# Nanobody variants against 4-hydroxybenzoyl-CoA thioesterase

The target is a bacterial 4-hydroxybenzoyl-CoA thioesterase.

Target sequence: MTQPVPALEAVQKILDPVFPGLMGVRLLTLEPERVIAELVVRPDLCTVGGILHGGAYMAFADTLGAVGTLINMPQGKRTTTTDSSTKFISGARVNSAVTGESIALHRGRTTMVWQTTIRSAEGKLCAVVTQTQLILEA

Starting nanobody, numbered sequentially along the chain: ELQLVESGGGLVQAGGSLTVSCAASGFTFSNYNMHWSRQAPGKERELVATITVKGDTYYADTVKGRFTISRDNAKNTLYLQMNSLKPEDTAMYYCARRNSPGAGKYYWGQGTQVTVSG

In silico complex, binder last:
Amino acid sequence: MTQPVPALEAVQKILDPVFPGLMGVRLLTLEPERVIAELVVRPDLCTVGGILHGGAYMAFADTLGAVGTLINMPQGKRTTTTDSSTKFISGARVNSAVTGESIALHRGRTTMVWQTTIRSAEGKLCAVVTQTQLILEA
Amino acid sequence: ELQLVESGGGLVQAGGSLTVSCAASGFTFSNYNMHWSRQAPGKERELVATITVKGDTYYADTVKGRFTISRDNAKNTLYLQMNSLKPEDTAMYYCARRNSPGAGKYYWGQGTQVTVSG
């Protein structure tokens, strides 16, 4: 099913007052099969030793998979994450920034599966996340 | 078309101050985190300062306490005030925004040269 992608600014407005906005997630690209965003590695998103917290990687990726599903699902539905698996590969230094790129692996009527690759400013692979989004009646 | 044009570079004595600026066009400036990076001859680019859409600022340890990033959203302009300059700060300074094409990349301007003597 091919539908117009919502305006990036409209989706960003949905995120800003809730947890993705608290984290500072900034959307860069919204396409049916691909969502890209940036996250600044603030000190309060880090673990001891000044690298991005593993949970922050997970929350960043969860946001991208949810956004990917939001822009593909029928209007009036809602989505929730039912499974997420993270491979933590490298740290991202405090006061740097990371990019997440989420690619659709499956876009079904009731589920969607996303793989998010998170990379440092230098392009170093930091994490890979695979997650399943369930599509539900509102 | 997206453009980032840096200016204000020059020669300055060690211990001196300099402000560089960046004029942005072709995108909604206020919707993006903005960054300053620098590249010294023979070295990798270094992210030195970030200002978020909310106006919060973050600095590399090498410049913290000496450099101040700011933005004027009405003028679509990014600034870097550099105080207590050292010869090690000699570099080409780039205004940067995270680039949509090519994950993990920044969009860069042409740069402005800052040279610190002494």

Nothing here is measured in a lab: the structures are computed, and so is the effect of each substitution.

## 1. Y to R at position 58

What happens when the starting design, the first baseline, takes Y to R at position 58 in CDR2?

Predicted affinity falls sharply, and the baseline keeps Y58. The tyrosine rests against the target's V40, R42, P43 and N95, whereas the arginine variant cannot be placed on the target with confidence. The patch probably needs the broad aromatic ring, and a positive charge beside target R42 may add repulsion.

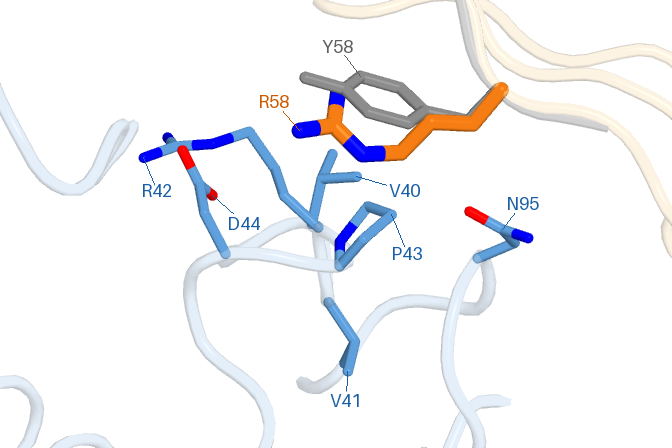
Y to R at position 58, laid onto the baseline's pose, with the old side chain gray, the new one orange and target residues including V40, R42, P43 and N95 blue. Throughout, dashed lines are the polar contacts of just the one model drawn; some don't hold up in repeat predictions, and the text doesn't count them.

## 2. T to Y at position 50

How does the design respond to T to Y at position 50, also in CDR2?

This variant is expected to be a much weaker binder and is set aside. The small threonine only grazes target V40, and with tyrosine no reliable binding arrangement emerges. A likely reading is that the space beside V40 is too tight for a ring.

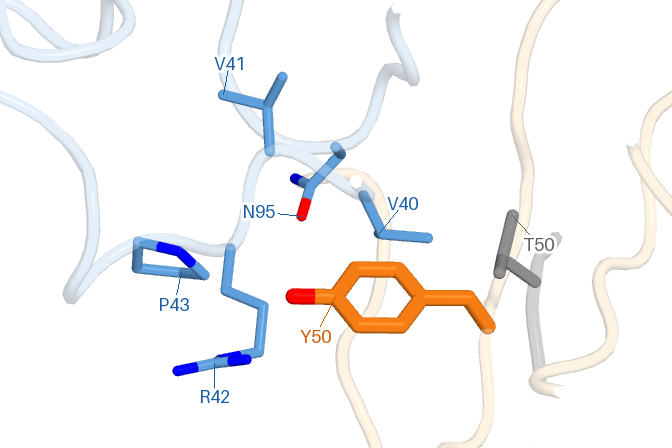
T to Y at position 50, with target V40, R42, P43 and N95.

## 3. H to N at position 35

What does H to N at position 35, in CDR1, do?

Computed binding goes down steeply, so H35 stays. The histidine forms a hydrogen bond with target E38, on a strand, while the variant's placement is uncertain. Asparagine can also donate hydrogen bonds, but it is shorter and may not meet the carboxylate at a suitable distance or angle.

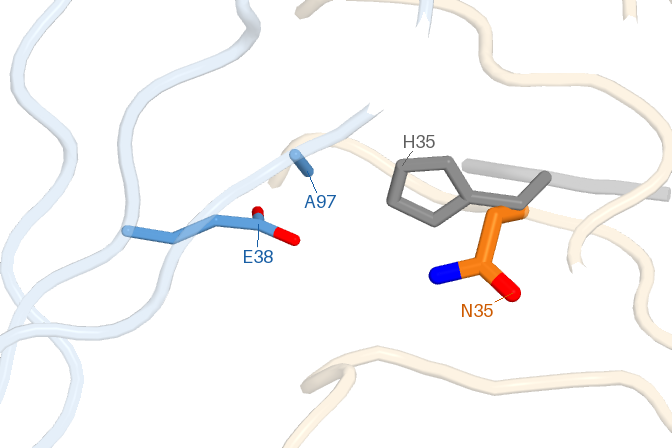
H to N at position 35, with target E38 and A97.

## 4. G to K at position 102

In CDR3, what follows from G to K at position 102?

Predicted affinity rises, and this variant becomes the baseline. Glycine has no consistent contact with the target, and lysine merely brushes target R34. Elsewhere, binder R98 loses its salt bridge with target E38, and binder S100 loses its hydrogen bond to the backbone of target L28. These contacts do not explain the gain, though replacing a flexible glycine might change the loop's preferred shape.

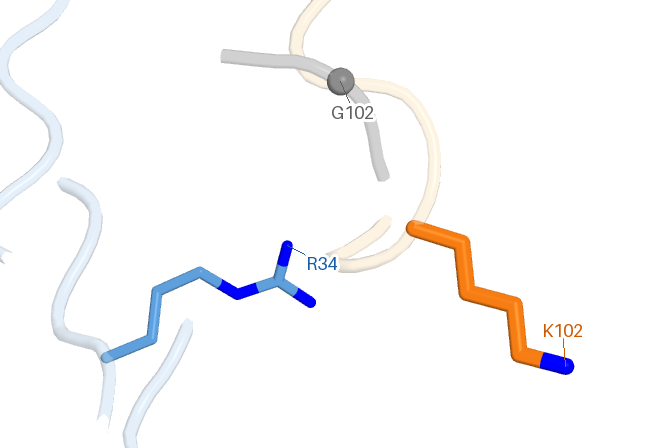
G to K at position 102, with the old binder laid onto the new pose beside target R34.

## 5. P to R at position 101

With K102 in place, how does P to R at position 101 fare?

Computed binding goes up by a large margin, and R101 is carried forward. Proline makes only glancing contact with target R34 and I36. Arginine forms a salt bridge with target E31 and a backbone hydrogen bond to target R34. Binder R98 also regains its salt bridge with target E38, while binder S100 settles against target L28 and makes a backbone hydrogen bond to target T29.

Proline restricts the backbone and has no amide hydrogen to donate, so its removal may let CDR3 fit the target more closely. This variant alone cannot separate that effect from the new charge.

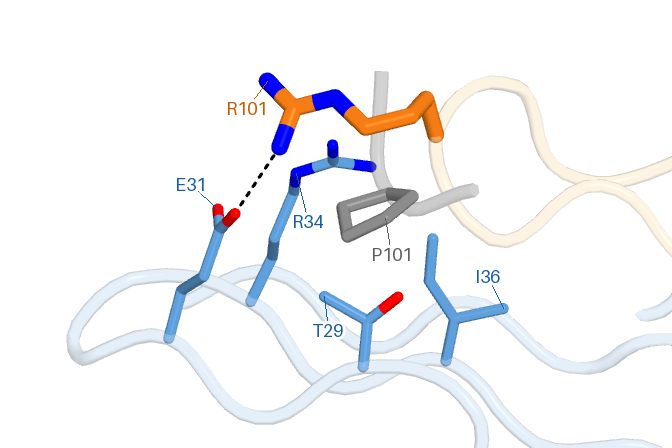
P to R at position 101, with target T29, E31, R34 and I36.

## 6. S to I at position 100

What is the effect of S to I at position 100, one step back along CDR3?

The substitution is predicted to be tolerated without real gain, and S100 remains. Both residues lie against target L28 and make the backbone hydrogen bond to target T29. Binder R98 trades hydrogen bonds to target T99 and S120 for packing against L28 and T99, and binder G104 gains a backbone hydrogen bond to T99. A more hydrophobic side chain beside L28 seems to bring no net benefit.

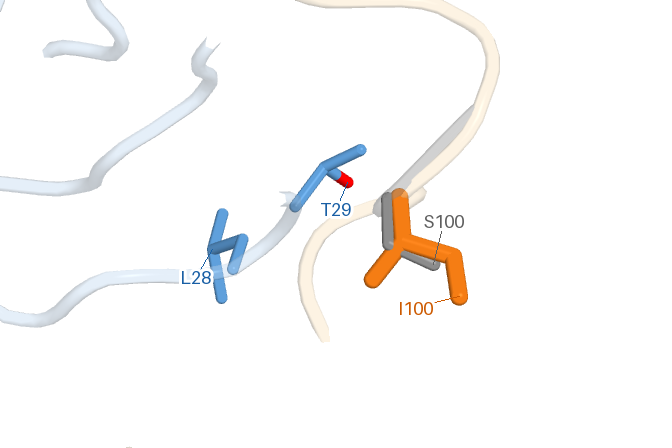
S to I at position 100, with target L28 and T29.

## 7. V to R at position 53

How does V to R at position 53, in CDR2, compare with the baseline?

Predicted affinity is about the same, so V53 is kept. Valine sits against target R26. Arginine instead reaches target Q12 and forms a salt bridge with target D16, but its charge lies close to the positive R26. Binder R98 also loses its hydrogen bond to the backbone of target S120. The attraction and the costs plausibly cancel.

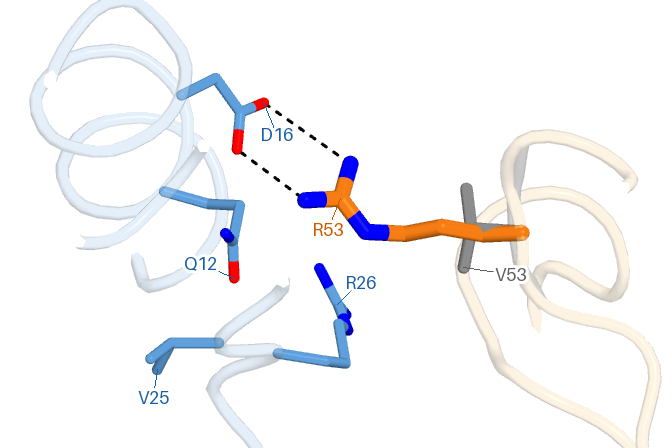
V to R at position 53, with target Q12, D16 and R26.

## 8. Y to F at position 106

What comes of Y to F at position 106, which removes a hydroxyl from CDR3?

The variant is expected to be a stronger binder and becomes the baseline. Either ring leans on A121 in a target loop, and the less polar phenylalanine may suit that methyl side chain better. Binder R98 exchanges its hydrogen bonds to target T99 and S120 for packing against L28 and T99, and binder G104 gains a backbone hydrogen bond to T99. The same shifts bring no gain in variant 6, so they are a doubtful explanation on their own.

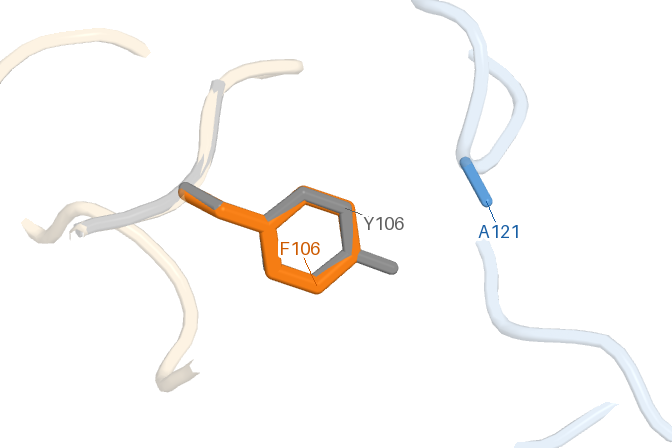
Y to F at position 106, with target A121.

## 9. Y to Q at position 59

Where does Y to Q at position 59, in CDR2, leave the design?

Computed binding holds roughly level, and the baseline retains Y59. Both residues make a backbone hydrogen bond to target N95. A main-chain contact need not depend on the side chain, which may be why this tyrosine is replaceable although it sits next to binder Y58.

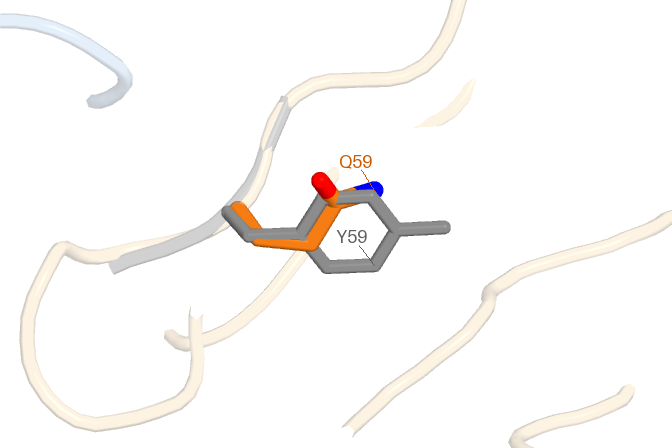
Y to Q at position 59, with no target residue near enough to be drawn.

## 10. S to F at position 100

What happens with S to F at position 100 in CDR3?

This substitution is predicted to be severely damaging and is not kept. Phenylalanine preserves the contact with target L28 and the backbone hydrogen bond to target T29, while binder N31 loses a hydrogen bond to target E9. That hardly explains so large a drop. Since isoleucine is tolerated here, the larger, rigid ring may exceed the available room.

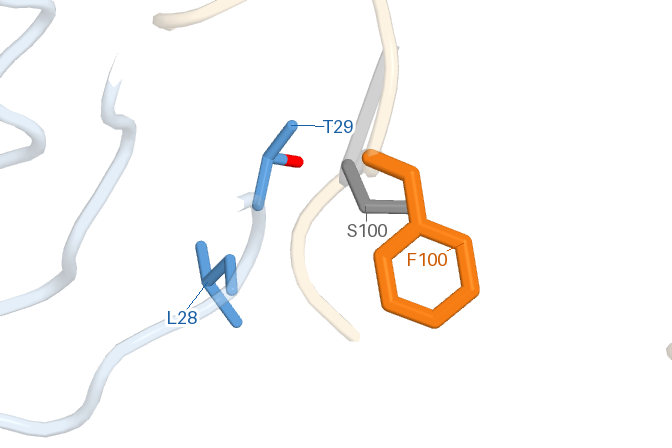
S to F at position 100, with target L28 and T29.

## 11. H to Q at position 35

How does the baseline take H to Q at position 35 in CDR1?

Predicted affinity falls a long way, and H35 stays. The baseline has the histidine's hydrogen bond to target E38, but the variant yields no trustworthy model of the complex. Glutamine is longer than asparagine and also fares badly, which suggests that the shape and bonding geometry of the imidazole ring matter beyond reach alone.

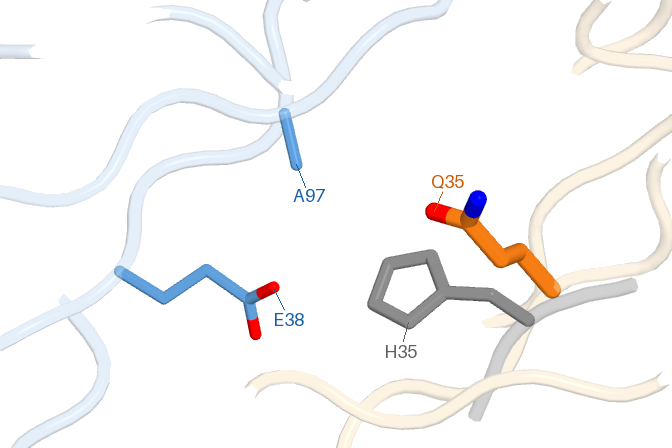
H to Q at position 35, with target E38 and A97.

## 12. R to Y at position 101

What does R to Y at position 101 do in CDR3?

Computed binding barely moves, and R101 is retained. Tyrosine gives up the salt bridge with target E31, removes a positive charge from beside target R34, and keeps the backbone hydrogen bond to R34. Arginine's attraction and repulsion may roughly offset each other, leaving the backbone as the useful part.

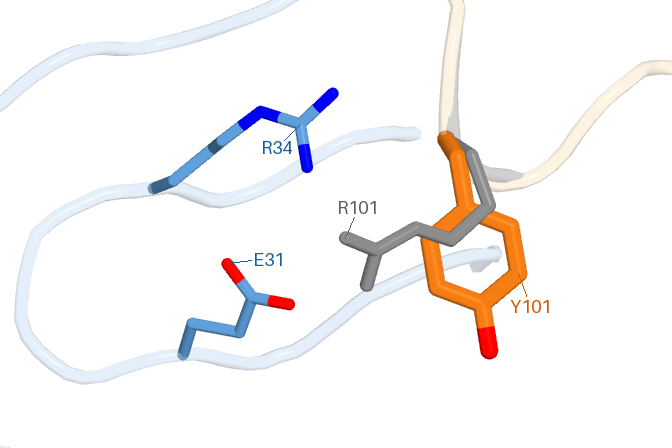
R to Y at position 101, with target E31 and R34.

## 13. N to Q at position 31

In CDR1, what is the result of N to Q at position 31?

The variant is expected to bind about as well as the baseline, which keeps N31. Asparagine's hydrogen bond to target E9 gives way to packing against that helix residue and a backbone hydrogen bond to target R26. Binder R101 also no longer holds its charge close to target R34. The E9 hydrogen bond appears replaceable, making its loss a weak explanation for variant 10.

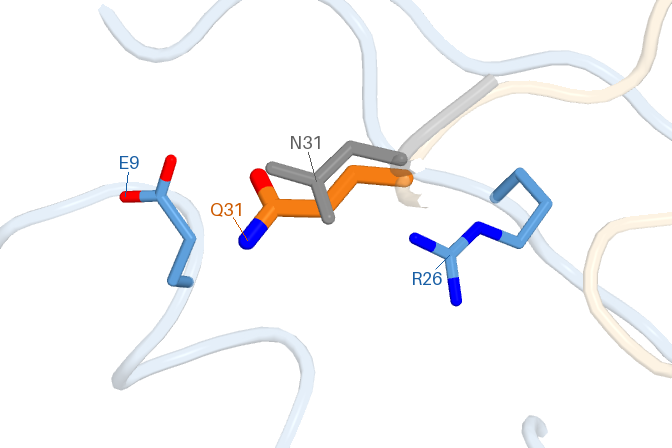
N to Q at position 31, with target E9 and R26.

## 14. R to Q at position 101

How does R to Q at position 101, in CDR3, turn out?

It is predicted to be tolerated, with little change, and the baseline stands. Glutamine loses both the salt bridge with target E31 and the like-charge pairing with target R34, but keeps the backbone hydrogen bond to R34. With arginine, tyrosine and glutamine performing alike, the gain in variant 5 most likely comes from removing proline.

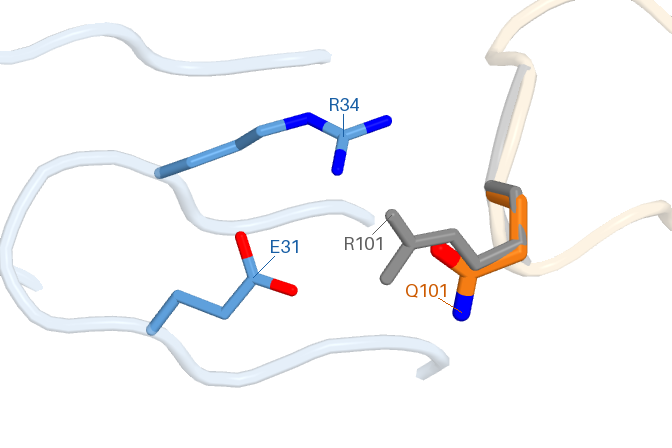
R to Q at position 101, with target E31 and R34.

## 15. R to A at position 98

What follows from R to A at position 98, near the start of CDR3?

Predicted affinity rises, and A98 joins the baseline. Arginine lies against target L28, E38 and T99, with a salt bridge to E38 and a hydrogen bond to the backbone of target A97. Alanine keeps only the packing against E38.

Binder T50 now presses against target V40, and binder A103 leaves target I36 for target T99 and G100, while the framework's L47 loses contact with target S96. Removing a bulky side chain that is costly to bury may let the surfaces settle together, outweighing the lost salt bridge.

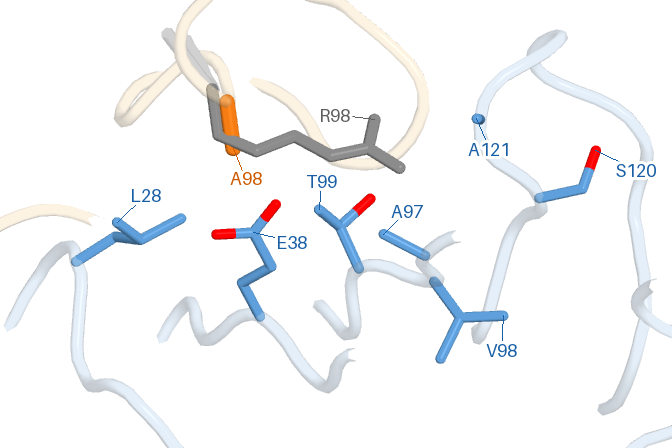
R to A at position 98, with target residues including L28, E38, A97 and T99.

## 16. A to P at position 103

What is the effect of A to P at position 103 in CDR3?

Computed binding is essentially unchanged, so A103 stays. Alanine lies along target T99, G100 and E101 and makes a backbone hydrogen bond to E101. Proline touches target I36, T99 and E101 but lacks that bond. Binder G104 also loses its backbone hydrogen bond to target T99, while binder L47 regains contact with target S96. The altered packing and a stiffer loop may compensate for the lost bonds.

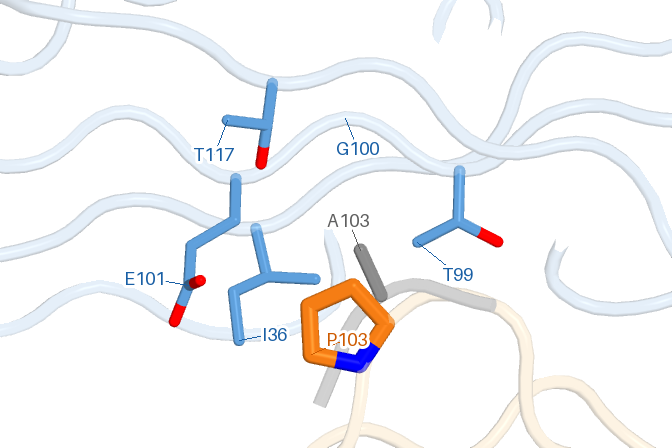
A to P at position 103, with target I36, T99, G100 and E101.

## What the predictions favor

The best design overall is variant 15, which combines R to A at position 98, P to R at position 101, G to K at position 102 and Y to F at position 106. It is expected to be a much stronger binder than the start, and its interface is modelled with confidence.

Its sequence: ELQLVESGGGLVQAGGSLTVSCAASGFTFSNYNMHWSRQAPGKERELVATITVKGDTYYADTVKGRFTISRDNAKNTLYLQMNSLKPEDTAMYYCARANSRKAGKFYWGQGTQVTVSG

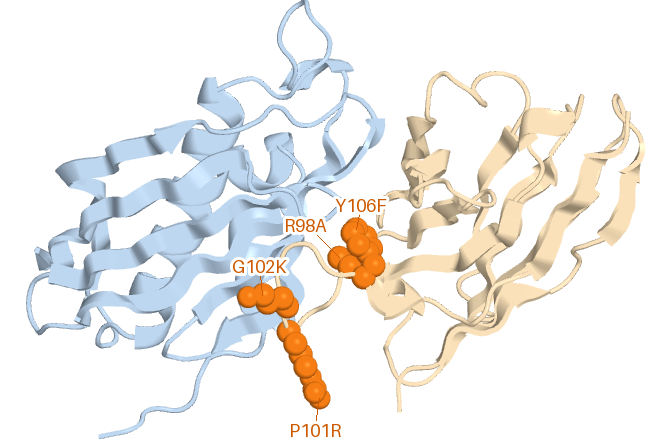
The whole final complex, with the target pale blue, the binder pale orange and the side chains that differ from the start as orange spheres.

The predictions favor a binder that offers hydrogen bonds from N33 and H35 to target E38, and lays the aromatic Y58 across target V40, R42, P43 and N95. Around these, binder Y32, T50 and V53 cover target L28, V40 and R26 respectively.

In CDR3, they favor backbone hydrogen bonds from positions 100, 101, 103 and 104 to target T29, R34, E101 and T99 respectively. The preferred side chains are a small alanine at 98, serine or isoleucine at 100, arginine, tyrosine or glutamine at 101, lysine over glycine at 102, and a nonpolar ring at 106 against target A121.

They argue against amides in place of binder H35, arginine at 58, large rings at 50 or 100, and proline at 101. On this surface, close fit and backbone hydrogen bonding appear to do more for predicted affinity than added salt bridges.